Reading an Antibody Interface, Change by Change: an Fv Against a PRC-Barrel Domain Protein

The target is a PRC-barrel domain protein from Nocardia alba, which may be shown here as a single domain.

Target sequence: MVPGRIQIRNRSRSDFEFDSRSLAFTTTTLSAGTVIPMKPPAIGYLRRDISGVAQSWDETQIRSLAERLGYRFTKTVVFSDRTADPIGRLLDVVITTEAAAIVTPSLTHLGTDLPHRIVAACDIITVTPEFTHTRTLPAMPA

Starting antibody Fv, heavy and light chains, each numbered straight through from its first residue: VH: EVQLVESGGGLVQPGGSLRLSCAASGLTFNRGAMSWVRQAPGKGLEWVSVFWADGNTNNADSVKGRFTISRDNSKNTLYLQMNSLRAEDTAVYYCARAHPLGLFYVWGQGTTVTVSS VL: DIQMTQSPSSLSASVGDRVTITCRASQSISGFLNWYQQKPGKAPKLLIYATDIVFSGVPSRFSGSGSGTDFTLTISSLQPEDFAIYYCQEYDSSTKKYTFGPGTKVDIK

A model of the two together, with the target as the first chain:
Amino acid sequence: MVPGRIQIRNRSRSDFEFDSRSLAFTTTTLSAGTVIPMKPPAIGYLRRDISGVAQSWDETQIRSLAERLGYRFTKTVVFSDRTADPIGRLLDVVITTEAAAIVTPSLTHLGTDLPHRIVAACDIITVTPEFTHTRTLPAMPA
Amino acid sequence: EVQLVESGGGLVQPGGSLRLSCAASGLTFNRGAMSWVRQAPGKGLEWVSVFWADGNTNNADSVKGRFTISRDNSKNTLYLQMNSLRAEDTAVYYCARAHPLGLFYVWGQGTTVTVSS
Amino acid sequence: DIQMTQSPSSLSASVGDRVTITCRASQSISGFLNWYQQKPGKAPKLLIYATDIVFSGVPSRFSGSGSGTDFTLTISSLQPEDFAIYYCQEYDSSTKKYTFGPGTKVDIK
């Protein structure tokens, strides 16, 4: 028998605080016979050497965009120009957080080309221009 | 911390049935794919079945029509219903969390199924 | 369906040795090739994914390479804890099936 009530809080109001420090954790309780899906997780990503003095603004923008698009924002990953293997390290975070998307200020933070290994695993969403690069590997058979 | 714990293994006769369970914790159960992977004694790993995040499934040809994967999201539990069991189904059965990159990044410790007369 | 082979099937090596294990697919794989380590009585664990990305918590002495049909796992300096069986694995999006190689056993010499 399907157990009792599970309710996913599908409200973005708790996510509207402009506070990049916190994740909006949603406790899921099903109602009898109904499943309400939880918001998909997203992580933020930026290079501090690229954001420069705008880093706090960039962090605010990526969280705000993720929340506007209906994601549960989990954390921001911040690398620098000294970070070894940034694509591999970022992809590890995507896997271990099960992120549905990465939100970044612009593609320049990810290098000169769209990293196809990352976009295979999750969407890449930019603030400038505001755009979604849809992931290429679905979670289900085609 | 993510944990997967299998149960339901045991001794069963050929032609019999058994249901395996995998209790998951530390992850959002219904947002990722879950899979069963087995290993016969002294043999390699063999993928058995997957339950995709969207509710679709696929089975290996060797178990198609006999095994059914399912989940109960309210209990964070994956199941494998095994019918018409054969001696070659004897194995340790692992529950694993799959990623769209086609990999299994979290594994349980396994539960043993022995199919013997 | 894609068939996977591994070479050698087993090997013996000393601590400090460089170890190379190969995996071959029966046809070119368009997806990603992954490697797992399994110690006796334990579940497998992910070692390398996407051909050459070392998974979180895995020592840097492990590396992967390859493309098409031929893939390699390298252990640059074998340690006592590396004695295990190593499996390659692919996912074929056209058939929606996962396939493991038969494994390579690495023993202490």

All the structures and all the outcomes that follow were computed by a model, and none was measured in the laboratory.

1. The first variant carried light F32Y, in CDR-L1. It ranked about level with the starting design, which stayed the current lead. Light F32 had packed against target A120 and L137; light Y32 kept L137 but let go of A120. Tyrosine is still a large aromatic, so most of the nonpolar character survived, which may be why predicted binding hardly moved.

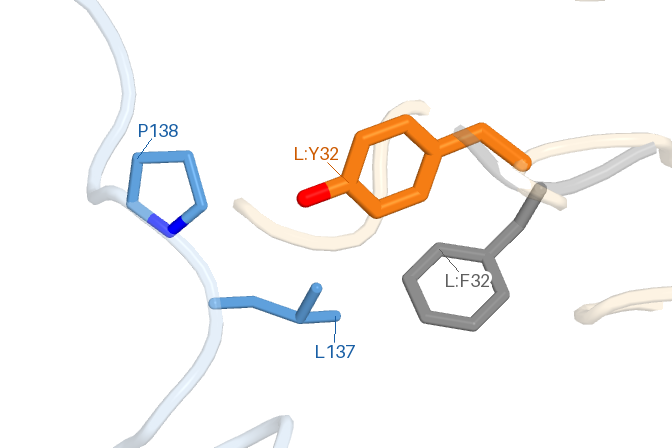
Light F32Y, with the old side chain in gray, the new one in orange and target residues L137 and P138 in blue. Throughout, dashed lines are the polar contacts of just the one model drawn; the text goes by what most predictions agree on, which may be fewer bonds.

2. Next came heavy L101F, in CDR-H3, again on the starting design. Predicted binding was weaker, and the lead was unchanged. Heavy L101 had sat against target L91, I95 and A121, and heavy F101 touched the same three. The differences lay elsewhere: the pose shifted, heavy R31 lost a hydrogen bond to the backbone of target K39, and heavy D54 came away from target M140. Perhaps the larger ring was accommodated only by moving the antibody, at the expense of those contacts.

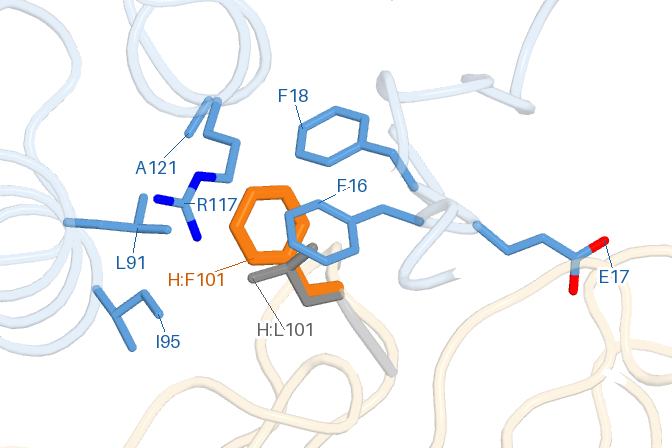
Heavy L101F, drawn with target residues F16, E17, F18, L91, I95, R117 and A121.

3. The third variant tried heavy N56F, in CDR-H2. It ranked worse, and the starting design remained the lead. Heavy N56 had only grazed target P141, and heavy F56 only grazed target R21, so a big aromatic gained no real partner. Around it the pose moved: heavy W52 left target P141 for D19, R21 and S22, heavy D54 lost target M140, and light Y49 lost its hydrogen bond to the side chain of target D92. A likely reading is that a bulky nonpolar side chain with little to cover did not repay the rearrangement.

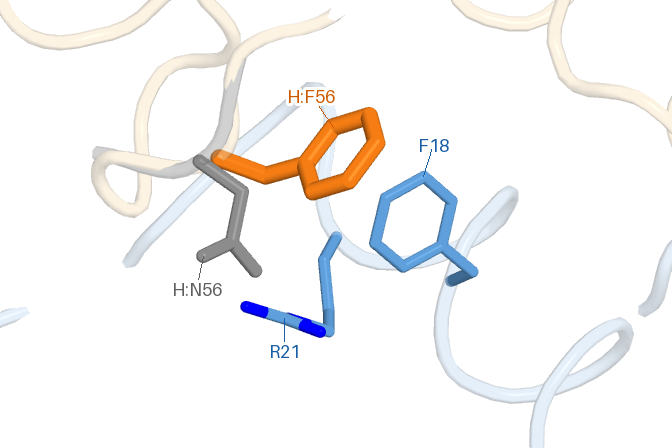
Heavy N56F, drawn with target residues F18 and R21.

4. Light I53S, in CDR-L2, was then made on the same lead. It was predicted to diminish binding, and was not kept. Light I53 had packed against target R117; light S53 made a hydrogen bond to that arginine instead. Heavy N30 gained packing on target M38, while heavy R31 lost its bond to the backbone of target K39. Serine is smaller and more polar, so the new hydrogen bond probably did not make up for the lost nonpolar surface.

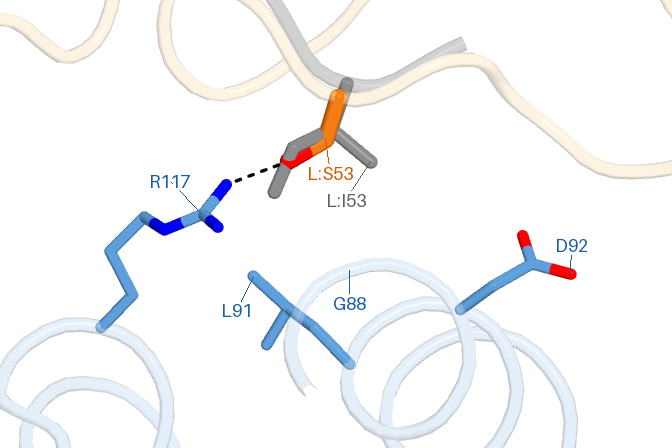
Light I53S, drawn with target residues G88, L91, D92 and R117.

5. Light A50Y, also in CDR-L2, ranked about the same as the lead, which again stayed put. Light A50 had scarcely met target R117, and light Y50 packed firmly against it. Yet the pose shifted, and two heavy-chain contacts disappeared: R31 with the backbone of target K39, and D54 with target M140. The aromatic gain on R117 may simply have been offset by those losses.

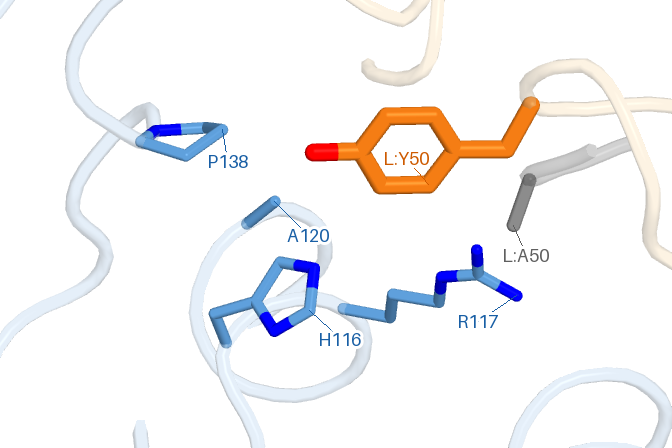
Light A50Y, drawn with target residues H116, R117, A120 and P138.

6. Light K96G, in CDR-L3, stripped a long charged side chain down to nothing. The variant ranked worse than the lead. Light K96 had packed on target P141 and A142 and hydrogen-bonded to the backbone of A142; light G96 merely brushed target R21. The pose shifted, and heavy R31 and A33 found new hydrogen bonds, with target A24 and E98 for R31 and with target S22 for A33. Against that, heavy R31 lost the K39 backbone, heavy W52 lost P141 and heavy D54 lost M140. Glycine has no side chain to replace what lysine did, which probably contributed to the weaker prediction.

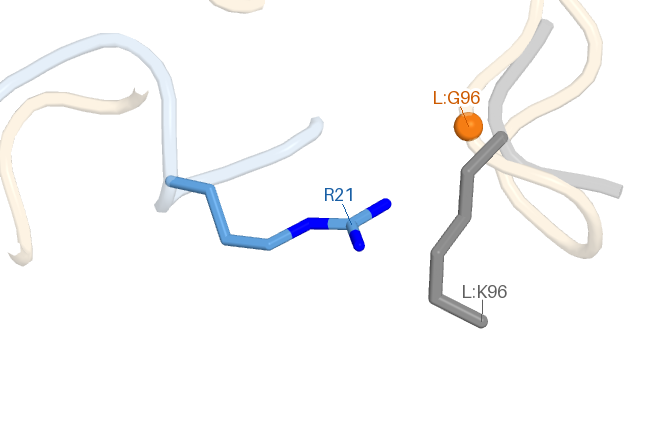
Light K96G, drawn with target residue R21.

7. Heavy L101P returned to CDR-H3, still on the starting design. Predicted binding was weaker, and the lead held. Where heavy L101 had packed on target L91, I95 and A121, heavy P101 only skimmed P138 and A139. Its neighbors partly filled in, H99 reaching target E98 and P100 reaching A121, but heavy R31 lost the K39 backbone. Proline is nonpolar too, but it is compact and rigid, and here it probably could not cover the same surface.

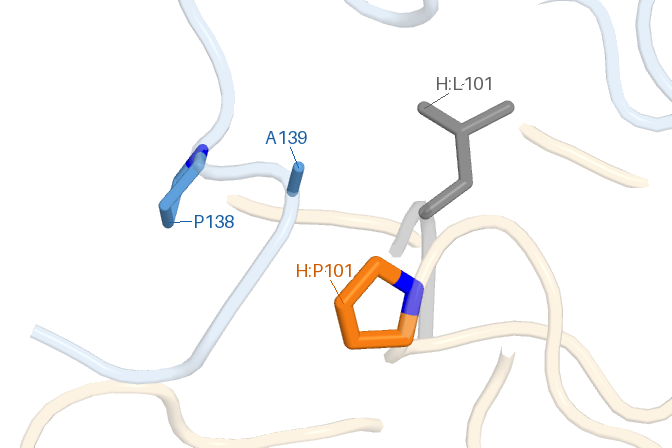
Heavy L101P, drawn with target residues P138 and A139.

8. Light F32W revisited CDR-L1. This variant ranked better than the starting design and became the current lead. Light W32 kept target A120, gave up L137 and added R117, while heavy L101 gained packing on A120. The pose shifted, costing heavy R31 the K39 backbone and heavy D54 its contact with M140. Tryptophan offers a broader aromatic surface than phenylalanine or tyrosine, and that breadth against R117 and A120 may explain the predicted gain.

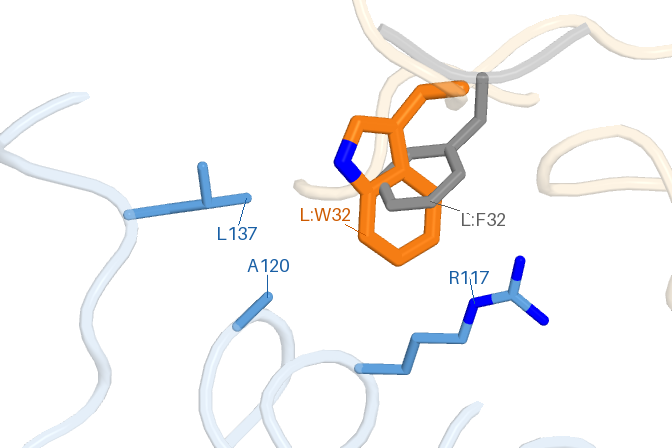
Light F32W, drawn with target residues R117, A120 and L137.

9. On that new lead, the next change was heavy L103R, in CDR-H3. It ranked far worse and was dropped. Heavy L103 had packed on target I95; heavy R103 barely reached M140. Other contacts went as well: heavy H99 with target A121, heavy L101 with A120, and light I53 with G88, though light W32 gained L137. Putting a positive charge where a greasy side chain had met isoleucine is the probable source of much of the damage.

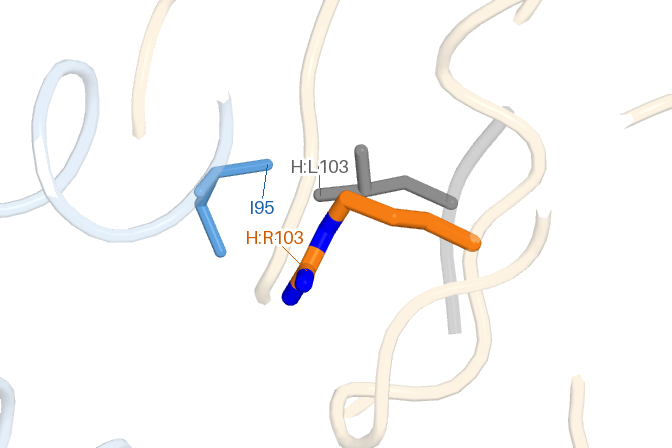
Heavy L103R, drawn with target residue I95.

10. Heavy L101V was tried next, on the light W32 lead. It was predicted to boost binding, and took over as the current lead. Heavy L101 had packed on target L91, I95, A120 and A121; heavy V101 packed on A121 and L137. The pose shifted, and three contacts appeared: heavy D54 on M140, heavy P100 on A139, and a hydrogen bond from the backbone of light A50 to target R117. Valine is smaller but still nonpolar, so it may have let the surroundings settle more favorably. The phenylalanine and proline variants were judged beside light F32, so the comparison with them is not exact.

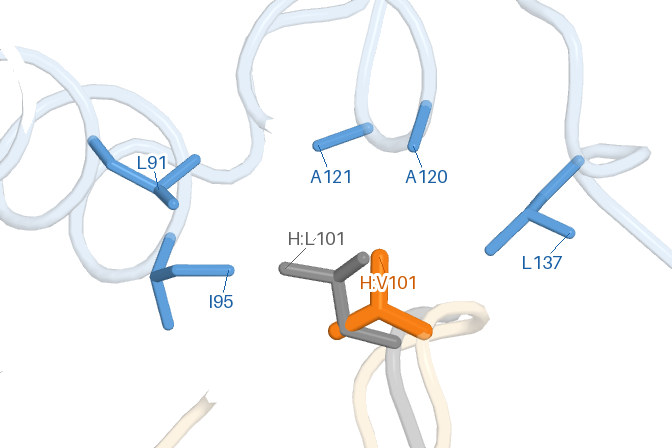
Heavy L101V, drawn with target residues L91, I95, A120, A121 and L137.

11. Light Y98F, in CDR-L3, followed. The variant ranked better and became the lead, although residue 98 had no steady contact with the target before or after. The pose shifted: heavy P100 gained target L137, heavy V101 gained P138 and light S28 gained P141, while heavy R31 lost the M38 backbone, heavy W52 lost P141 and heavy D54 lost M140. With gains and losses so mixed, the contacts do not explain the improvement.

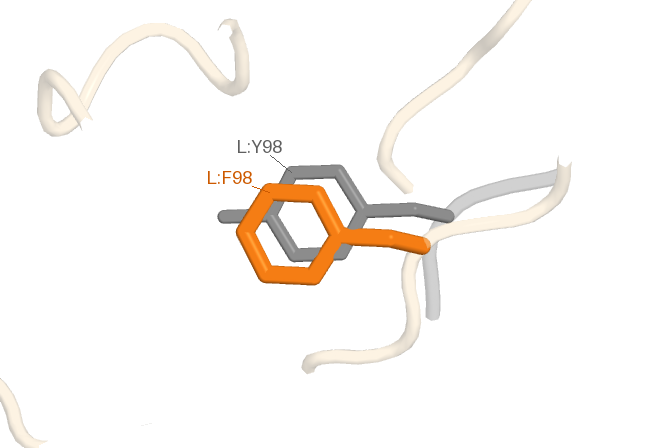
Light Y98F, with no target residue close enough to be drawn.

12. Heavy N30S, in CDR-H1, was made on this lead and ranked about the same, so the lead stayed. Heavy N30 had hydrogen-bonded to the backbone of target T27 and packed on T28; heavy S30 held neither. Serine is shorter, which may be why it fell out of reach, and the model seems to have placed little value on those contacts.

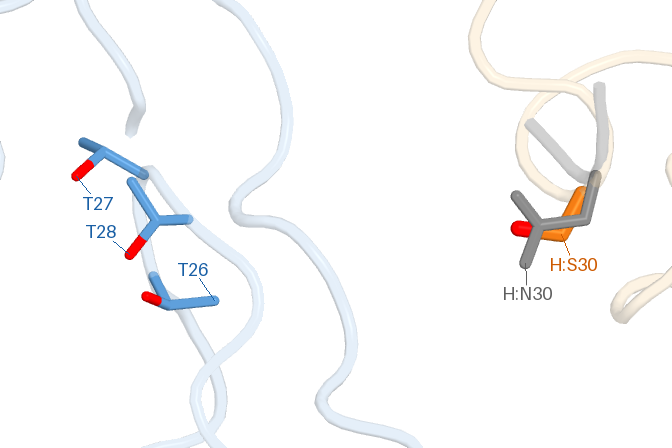
Heavy N30S, drawn with target residues T26, T27 and T28.

13. Heavy Y105H, in CDR-H3, was predicted to diminish binding, leaving the lead in place. Heavy H105 kept the packing on target I95 and E98 and the hydrogen bond to E98. Light I53 gained L91, while heavy P100 lost L137 and heavy V101 lost P138. Histidine's smaller, more polar ring may suit the spot beside I95 less well, but the contacts alone do not settle it.

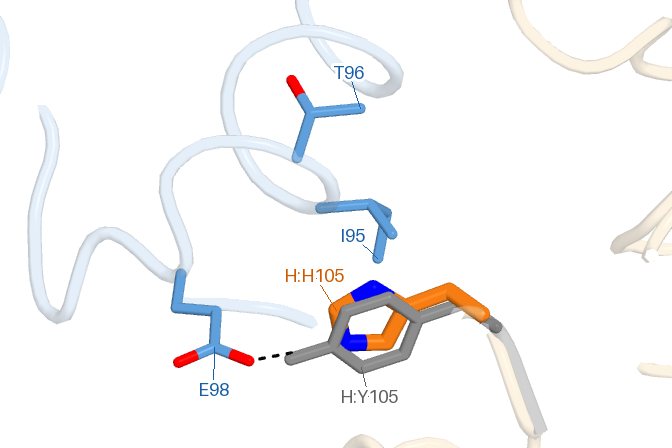
Heavy Y105H, drawn with target residues I95, T96 and E98.

14. Light S30N, in CDR-L1, ranked about level with the lead and was not carried forward. Light S30 had only skimmed target P138 to P141, whereas light N30 packed on P138 and M140. The same two heavy-chain contacts vanished as in the histidine variant, P100 with L137 and V101 with P138. Local gain and nearby loss may have roughly cancelled.

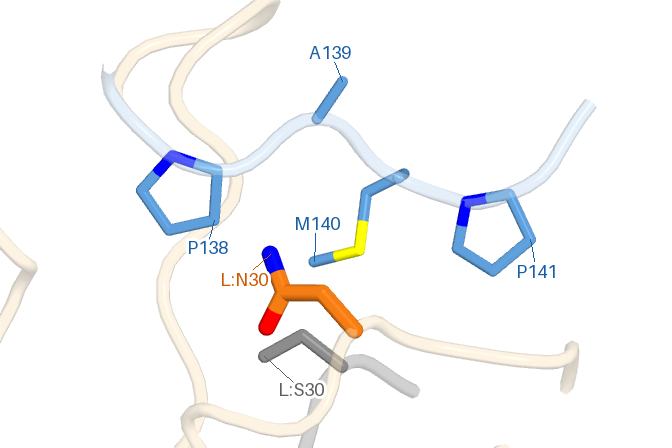
Light S30N, drawn with target residues P138, A139, M140 and P141.

The overall best was therefore the lead carrying light F32W, heavy L101V and light Y98F, which ranked far better than the starting design: VH: EVQLVESGGGLVQPGGSLRLSCAASGLTFNRGAMSWVRQAPGKGLEWVSVFWADGNTNNADSVKGRFTISRDNSKNTLYLQMNSLRAEDTAVYYCARAHPVGLFYVWGQGTTVTVSS VL: DIQMTQSPSSLSASVGDRVTITCRASQSISGWLNWYQQKPGKAPKLLIYATDIVFSGVPSRFSGSGSGTDFTLTISSLQPEDFAIYYCQEYDSSTKKFTFGPGTKVDIK

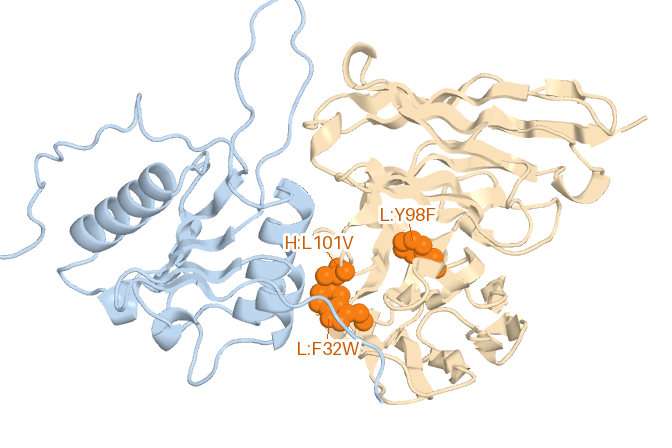
The whole final complex, with the target in pale blue, the binder in pale orange and the side chains that differ from the start as orange spheres.

What did this target want from a binder? The predictions favored a broad aromatic at light 32, where tryptophan lay over target L91, R117, A120 and P138 in the final model. They favored a nonpolar side chain at heavy 103 against I95, and strongly disfavored arginine there. At heavy 101 a compact, nonpolar valine did best, with the caution that its rivals were tried in a different background. Heavy 105 preferred tyrosine to histidine, and light 53 preferred isoleucine to serine.

Charge belonged where the target offered its opposite: heavy R97 paired with target E98, and light D52 with target R117. Those pairs, like light Y49 on target L91, D92 and I95, were never varied, so their importance is inferred from the contacts. Light K96 was worth keeping over glycine in the starting pose, though its contacts there were absent from the final one. Heavy 30, light 30 and light 50 tolerated the changes tried. The things to avoid were a charge facing I95, a bulky aromatic at heavy 56, and the assumption that one added contact means stronger predicted binding, since a shift in pose often took others away.